Nanobody substitutions at the surface of a bacterial single-stranded DNA-binding protein

The surface that the nanobody covered on its target, a bacterial single-stranded DNA-binding protein, began at a pair of strands with exposed aromatic side chains. It crossed a helix bearing both charged and hydrophobic residues, and ended at a strand and short helix leading into the C-terminal tail. All structures and binding outcomes described here were computed, and none was measured.

Target sequence: MVNSVILVGRAGRDPEMRYFESGRVKTTFSLAVNRPTKEKETDWFDIEIWGRQAEIAGEYVRKGSLIGVEGRLDFNRWTDDGGNKNVKPIVHAQNLRLLGSKRDNAGESFDSDFR

Starting nanobody sequence: DVQLVESGGGLVQAGGSLRLSCAASGFYVRRVALYWGRQAPGKGREWVSGIAGPRDSTAYASSVKGRFTISRDNAKNTLYLQMNNLKPEDTALYYCARPGIDLDTQEFYEYWGQGTQVTVSS

Here is the predicted structure of the unmutated complex.
Amino acid sequence: MVNSVILVGRAGRDPEMRYFESGRVKTTFSLAVNRPTKEKETDWFDIEIWGRQAEIAGEYVRKGSLIGVEGRLDFNRWTDDGGNKNVKPIVHAQNLRLLGSKRDNAGESFDSDFR
Amino acid sequence: DVQLVESGGGLVQAGGSLRLSCAASGFYVRRVALYWGRQAPGKGREWVSGIAGPRDSTAYASSVKGRFTISRDNAKNTLYLQMNNLKPEDTALYYCARPGIDLDTQEFYEYWGQGTQVTVSS
């Protein structure tokens, strides 16, 4: 059976990093991927990365970063307090590529809170 | 460019406390995952505690949980490890570390300091 997703796009926000037991790191961010349509529609993917690449993503991925992701598609499912069933696709990234220029990826940080 | 300089180690009696500091330069501590590790004589490196993200997500090795507290001061660009109720088994060279990547090759490596010695006498 095959579950494989390859995406190239731009991060929609600065990533969130969390430490877990045994020193494992998880990093999450959103990735905007433009459709090749006349309307130039954008698809948004929630990305989750673990381990060494999560540490790198947390430091180098910023809003607007050009990012390549290879991984698998998964779905979080839950029933909310109102009884509504919800599903949210998540891309579990296995490989991350920093595709911007060296200056874009040099670790300069922008505070996303301008106020 | 990237430097990590540990300090605050020393000789302490069992049950005592020490606070280690890791002064960072060349990057902002609030933007990266940082961790403390230690190496006892004749042993391999052991991950001790880590902190990540702007919301200070933390984790601890089971051997130190409840006794050690990791924190950082973003204004001073410094990482800390508060060590309480020290045991002789905590004797080690303590170092701080962070991940790195070569932007041309995208190969992973780690930055670490030279470490600060902690010796706990029985």

Residues are numbered sequentially along each chain, without an antibody numbering scheme. In the starting model, CDR2 lay along target residues Glu16 to Phe20, CDR1 met the helix at target Glu55 and Glu59, and CDR3 stretched from that helix to target Leu98 and Asn105. Each mutant was made from, and compared with, the best design so far, called the template.

1. With p.Phe108Ile in CDR3, predicted affinity rose. Isoleucine rested against target Arg52, Gln53 and Ile56, as phenylalanine had, and the backbones of binder residues 108 and 109 gained hydrogen bonds to Arg52. The smaller side chain may have let the loop settle closer to the helix, outweighing the contacts lost between binder Ala33 and target Tyr19 and between binder Trp47 and target Ser22. This mutant became the template.

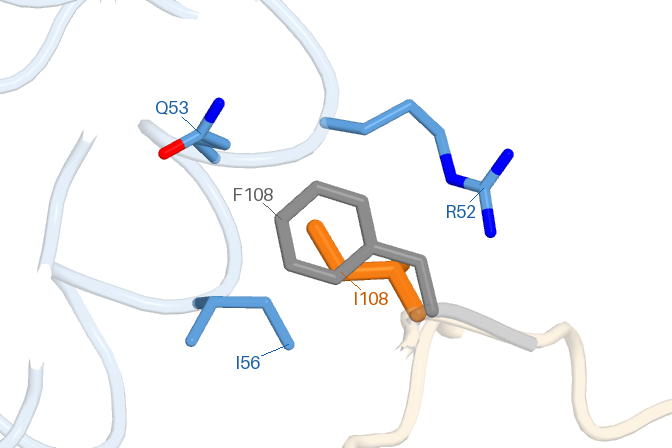
The site of p.Phe108Ile, with the old side chain in gray, the new one in orange, and target Arg52, Gln53 and Ile56 in blue. Throughout, dashed lines are the polar contacts of just the one model drawn; the description keeps to bonds found in a majority of the models.

2. The CDR3 charge reversal p.Glu110Arg left predicted affinity about the same. Glutamate had formed a salt bridge with target Arg52, whereas arginine put a like charge beside that residue and paired with target Glu55. Small packing gains appeared elsewhere, while binder Tyr109 lost its backbone hydrogen bond to target Arg52. These changes apparently cancelled, and the template was kept.

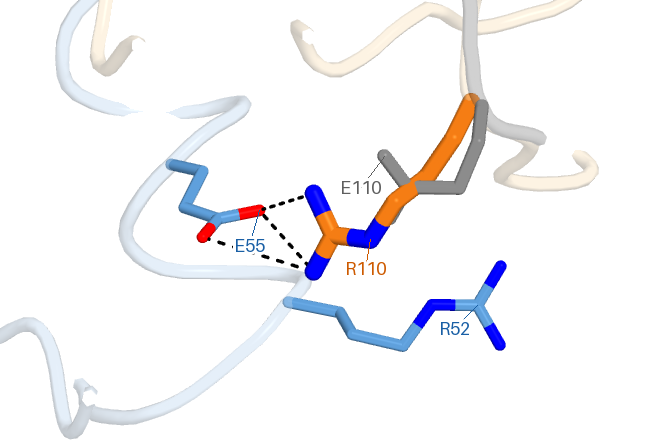
The substitution p.Glu110Arg beside target Arg52 and Glu55.

3. Combining p.Phe27Trp in CDR1 with p.Leu103Asn in CDR3 weakened the modelled interaction. Binder Phe27 had made no consistent contact, and tryptophan only grazed the target's tail. Binder Leu103 had leaned on target Asn105; asparagine hydrogen-bonded to it and touched target Lys102. However, the salt bridge from binder Asp104 to that lysine disappeared, as did the backbone hydrogen bond from binder Tyr109. Those losses may explain the result, though neither substitution was tested alone. Both were dropped.

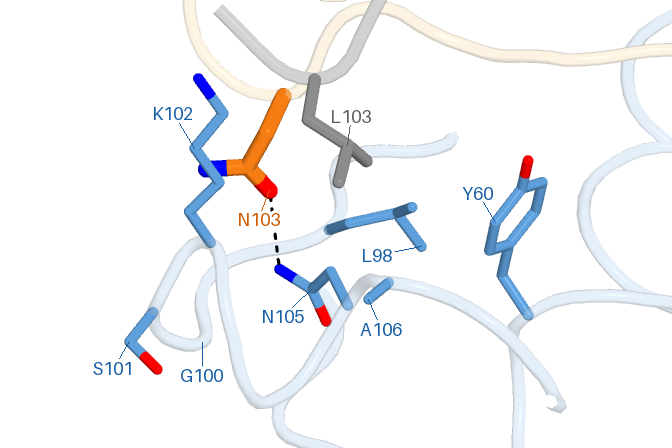
The substitution p.Leu103Asn among target residues including Tyr60, Lys102 and Asn105.

4. Predicted affinity fell sharply with p.Ser57Ile in CDR2. Serine had sat against target Arg18 and hydrogen-bonded to the backbone of target Tyr19, but the mutant could not be placed on the target with confidence. Isoleucine has no hydroxyl, and its branched bulk probably fitted poorly so near the strand. Serine stayed.

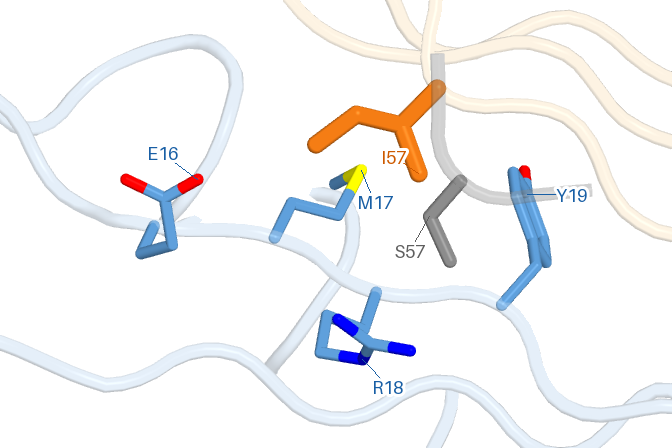
The substitution p.Ser57Ile alongside target Glu16, Met17, Arg18 and Tyr19.

5. The CDR3 mutant p.Gln106Ile came out far behind in the prediction and was set aside. Glutamine had lain across target Arg97 and Leu98, with a hydrogen bond to the Leu98 backbone. No reliable binding geometry emerged with isoleucine, which suggested that this stretch of target main chain needed a polar partner.

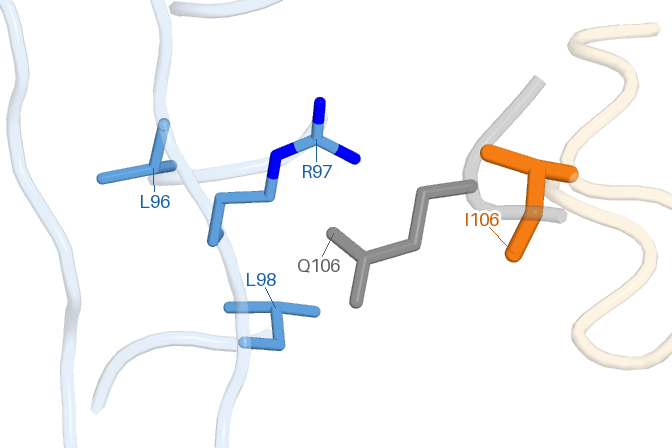
The substitution p.Gln106Ile facing target Leu96, Arg97 and Leu98.

6. The substitution p.Glu110Leu in CDR3 was expected neither to help nor to hurt. The salt bridge to target Arg52 gave way to a glancing contact, and binder Tyr109 lost its hydrogen bond to that arginine, while binder Tyr28 picked up target Ser109. With acidic, basic and hydrophobic residues all faring alike, the charge at binder position 110 seemed to matter little. The template retained glutamate.

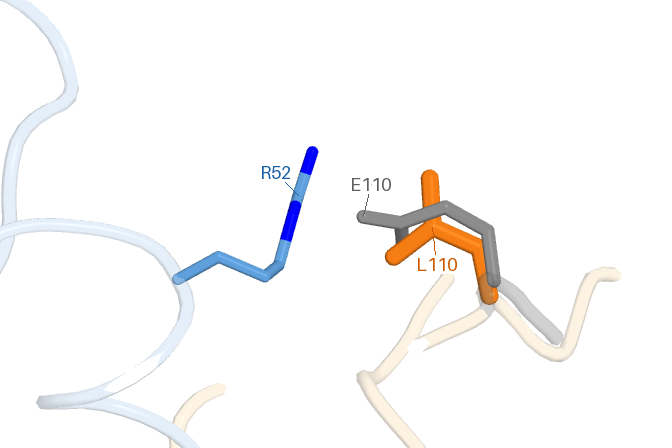
The substitution p.Glu110Leu next to target Arg52.

7. The modelled interaction got stronger when p.Tyr28His and p.Leu34Ile were made together in CDR1. Binder residue 28 shifted its contact from target Glu108 to Ser109, and residue 34 only brushed target Tyr19 both before and after. Over in CDR3, binder Leu103 gained packing against target Tyr60. A small adjustment of the whole interface may have been responsible, but the gain could not be assigned to either substitution. Both entered the template.

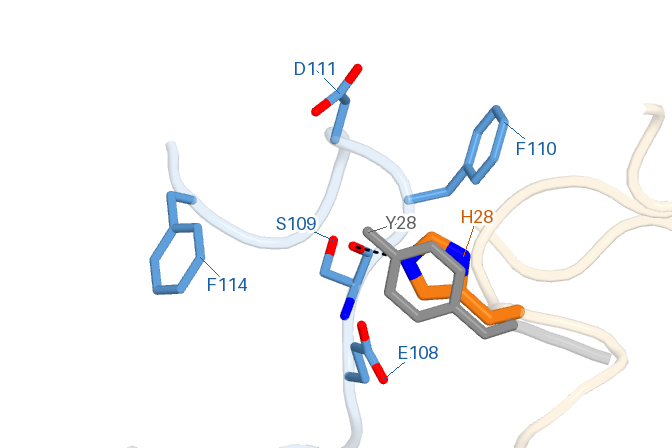
The substitution p.Tyr28His near target tail residues Glu108, Ser109, Phe110, Asp111 and Phe114.

8. Pairing p.Ile34Leu in CDR1 with p.Gly50Ser in CDR2 was expected to reduce affinity greatly. Both positions had been in marginal contact with target Tyr19, and the mutant gave no dependable complex. Since earlier templates had accommodated Leu34, the serine was the likelier cause, perhaps because there was no room for a side chain at binder position 50. It was not tested alone, and neither change was kept.

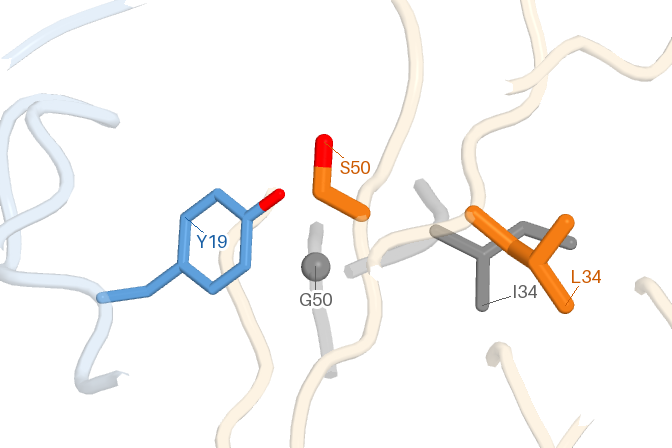
The substitutions p.Gly50Ser and p.Ile34Leu around target Tyr19.

9. With p.Gln106Leu in CDR3, the modelled interaction became much weaker. Leucine held no steady contact, giving up both the packing against target Arg97 and Leu98 and the hydrogen bond to the Leu98 backbone. Leucine is close to glutamine in size and, unlike isoleucine, is not branched at the beta carbon, so the missing amide was the simplest explanation for both results. Glutamine remained.

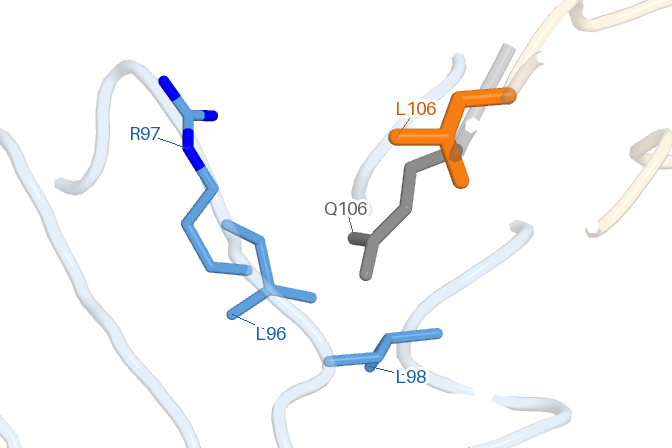
The substitution p.Gln106Leu opposite target Leu96, Arg97 and Leu98.

10. Predicted affinity fell with p.Ser57His in CDR2, and the template stood. Like serine, histidine touched target Arg18 and hydrogen-bonded to the backbone of target Tyr19. Binder Ala33 even gained contact with that tyrosine, and binder Ile108 a backbone hydrogen bond to target Arg52. The contacts therefore did not explain the decline, although fitting a ring in place of serine may have carried a cost.

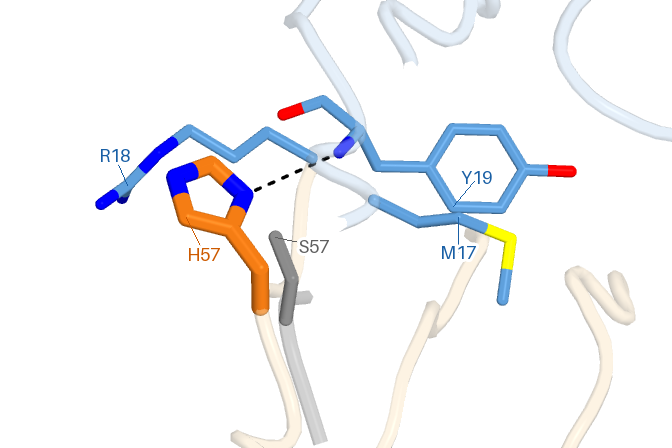
The substitution p.Ser57His beside target Met17, Arg18 and Tyr19.

11. In CDR1, p.Ala33Tyr was expected to hurt badly. The alanine methyl had rested against target Glu55, near where the helix met the strands, and with tyrosine the binder's position became uncertain. The aromatic ring was probably too large for that junction. Alanine was retained.

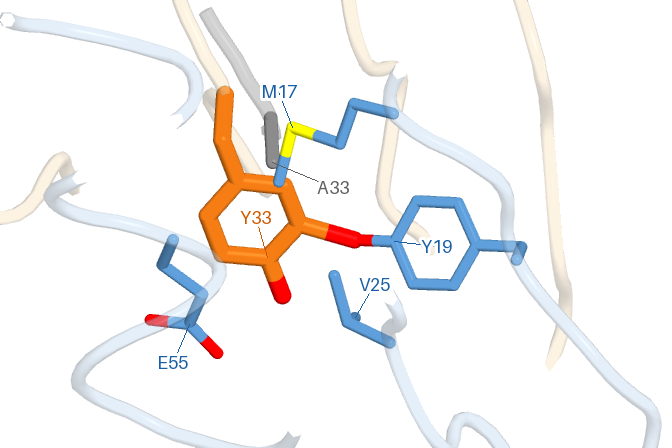
The substitution p.Ala33Tyr among target Met17, Tyr19, Val25 and Glu55.

12. The CDR1 double mutant carrying p.Phe27Ile and p.Ala33Leu finished far behind the template in the prediction. Binder residue 27 went from no consistent contact to skimming target Glu59. Leucine at 33 kept target Glu55 and added Tyr19 and Val25, and binder Trp47 reached target Ser22, but binder Ala59 came away from target Phe20. Extra bulk at 33 may have displaced CDR2, in keeping with the tyrosine result, although a contribution from position 27 could not be excluded. Neither was carried forward.

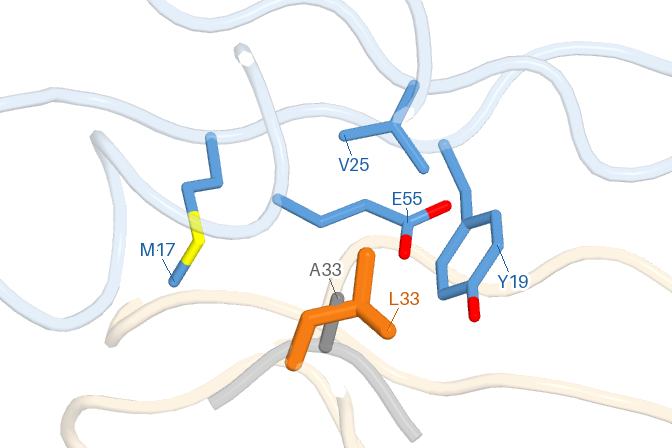
The substitution p.Ala33Leu with target Met17, Tyr19, Val25 and Glu55.

13. The conservative CDR1 substitution p.Arg31Lys made no clear difference to predicted affinity. In this template, arginine formed a salt bridge with target Glu108 while lying near the like charge of target Arg62. Lysine preserved the bridge, packed against the glutamate and avoided Arg62. Either positive side chain seemed adequate, and arginine stayed.

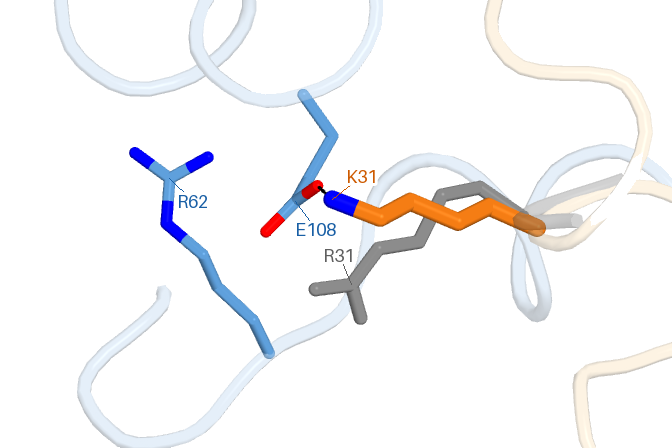
The substitution p.Arg31Lys with target Arg62 and Glu108.

14. The mutant p.His28Thr, in CDR1, came out level with the template in the prediction. Histidine's packing against target Ser109 was replaced by a faint contact with target Asp113, suggesting that this particular hold on the tail contributed little. Histidine was kept.

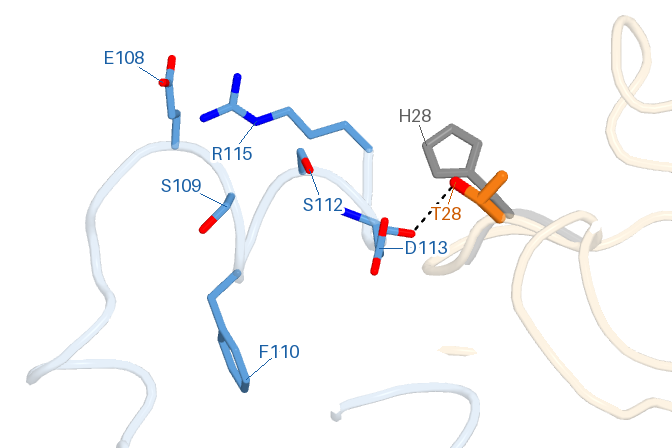
The substitution p.His28Thr near target tail residues including Glu108, Ser109 and Asp113.

15. In CDR2, p.Ser57Phe was expected to reduce affinity and was not adopted. Phenylalanine still lay against target Arg18 but lost the hydrogen bond to the backbone of target Tyr19. New contacts from binder Ala33 to target Met17 and Tyr19 did not compensate. As histidine had kept the bond and still fallen behind, serine's advantage probably involved its small size as well as its hydroxyl.

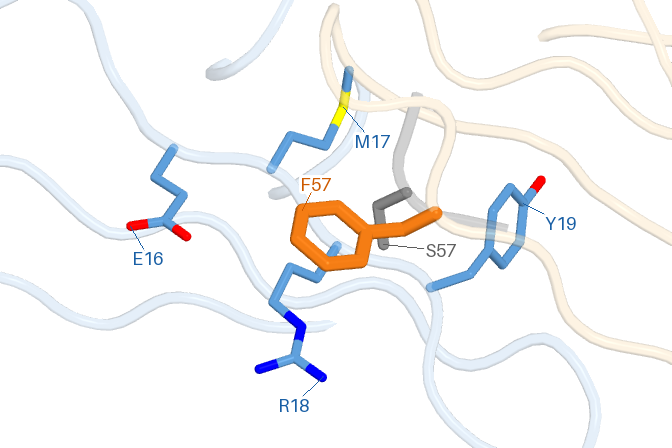
The substitution p.Ser57Phe along target Glu16, Met17, Arg18 and Tyr19.

16. The CDR3 mutant p.Pro99Thr came out ahead in the prediction. Proline had contacted only target Glu55, whereas threonine hydrogen-bonded to that glutamate and extended its packing to target Arg52 and Ile56. A hydroxyl paired with a methyl group plausibly suited this partly charged, partly hydrophobic face of the helix. The gain came despite the loss of salt bridges from binder Arg55 to target Glu16 and from binder Glu110 to target Arg52. Thr99 joined the template.

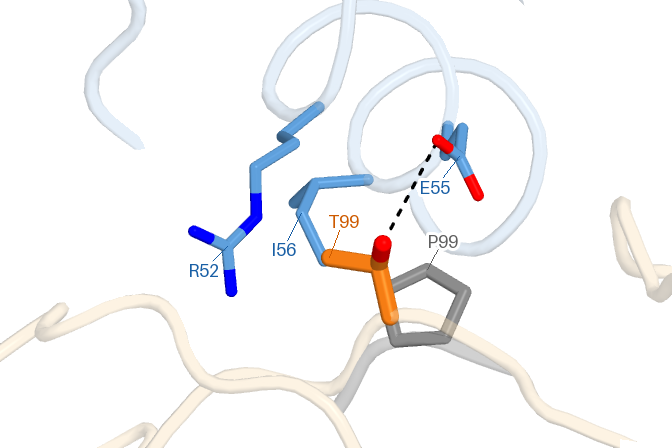
The substitution p.Pro99Thr against target Arg52, Glu55 and Ile56.

17. Predicted affinity held steady with p.His28Trp in CDR1. Histidine by now only grazed target Glu108, while tryptophan lay against target Phe110 and hydrogen-bonded to its backbone. Binder Arg55 recovered its salt bridge with target Glu16, but binder Arg31 lost its own with target Glu108. One hold on the tail had apparently been traded for another, and the template was unchanged.

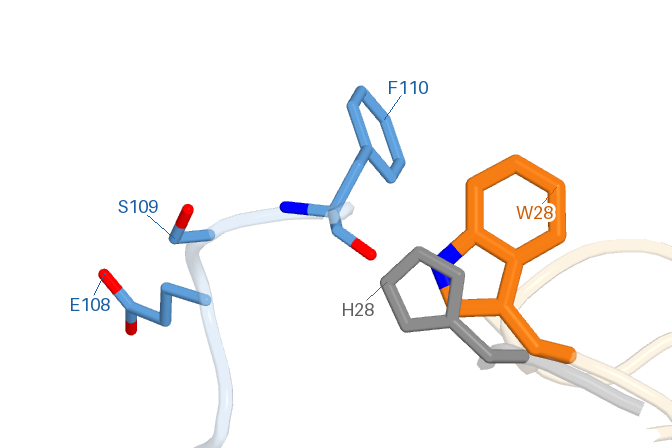
The substitution p.His28Trp beside target Glu108, Ser109 and Phe110.

18. Together, p.Gly100Phe and p.Tyr109Gln in CDR3 left the modelled interaction about as strong as before. With either side chain, binder residue 100 scarcely reached target Ile56, and residue 109 scarcely reached target Arg52. Binder Ile108 gained a backbone hydrogen bond to that arginine without evident benefit. Both substituted positions seemed peripheral, and neither change was retained.

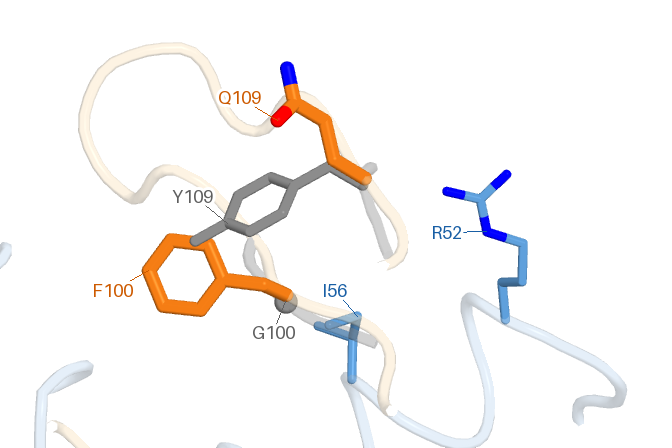
The substitutions p.Tyr109Gln and p.Gly100Phe near target Arg52 and Ile56.

19. With p.Ala59Phe in CDR2, predicted affinity fell steeply. Alanine had fitted against target Tyr19 and Phe20; phenylalanine kept Tyr19 but exchanged Phe20 for target Ser22 and Gly23. Salt bridges from binder Lys65 to target Glu21 and from binder Arg31 to target Glu108 were also lost, suggesting that the ring had shifted the binder on the strands. Alanine stayed.

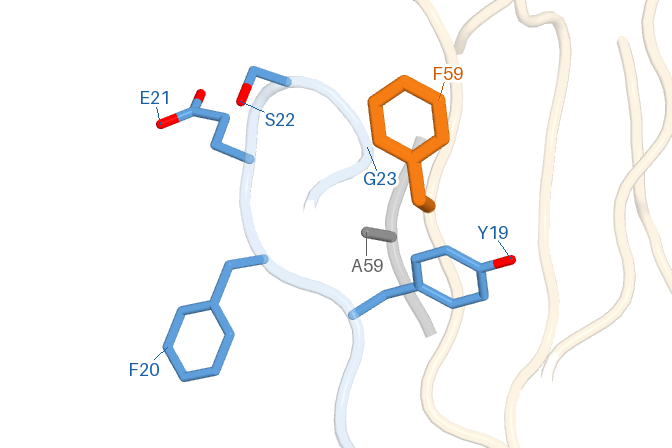
The substitution p.Ala59Phe beside target Tyr19, Phe20, Glu21, Ser22 and Gly23.

The best design of the series was mutant 16, which carried p.Tyr28His, p.Leu34Ile, p.Pro99Thr and p.Phe108Ile. It came out far ahead of the starting nanobody in the prediction, and its interface was modelled with moderate confidence.

Final nanobody sequence: DVQLVESGGGLVQAGGSLRLSCAASGFHVRRVAIYWGRQAPGKGREWVSGIAGPRDSTAYASSVKGRFTISRDNAKNTLYLQMNNLKPEDTALYYCARTGIDLDTQEIYEYWGQGTQVTVSS

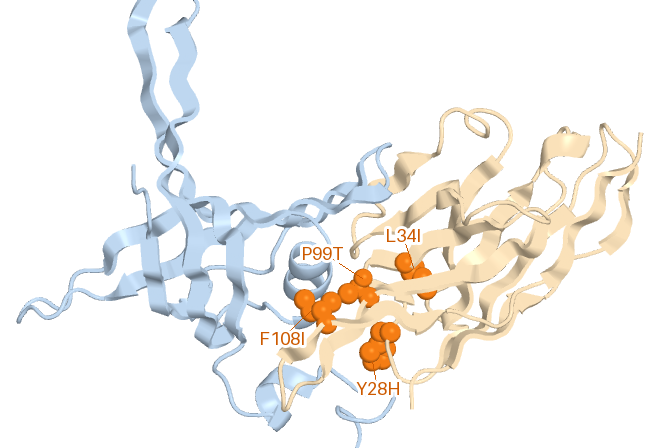
The final complex, with the target in pale blue, the binder in pale orange and the side chains that differ from the start as orange spheres.

Against the target helix running from Arg52 to Tyr60, the predictions favored compact CDR3 side chains that combined packing with hydrogen bonding. Threonine was preferred to proline at binder position 99, and isoleucine to phenylalanine at 108. Binder Ile101 and Leu103 supplied further hydrophobic contact, flanked by salt bridges from binder Arg98 to target Glu59 and from binder Asp104 to target Lys102, although none of these residues was varied alone. Where the target exposed its backbone, the predictions favored polar partners of matching size: binder Ser57 for target Tyr19, and binder Gln106 for target Leu98.

Around target Tyr19, the predictions favored small binder residues, with alanine at 33 and 59 and probably glycine at 50. Binder His28 and Ile34 were favored as a pair, though position 28 also accepted threonine and tryptophan, and the changes tried at 31, 100, 109 and 110 made little difference. The changes to avoid, on these predictions, were an aliphatic replacement for binder Gln106 and added bulk at binder positions 33, 57 and 59, even where the larger side chain made new contacts.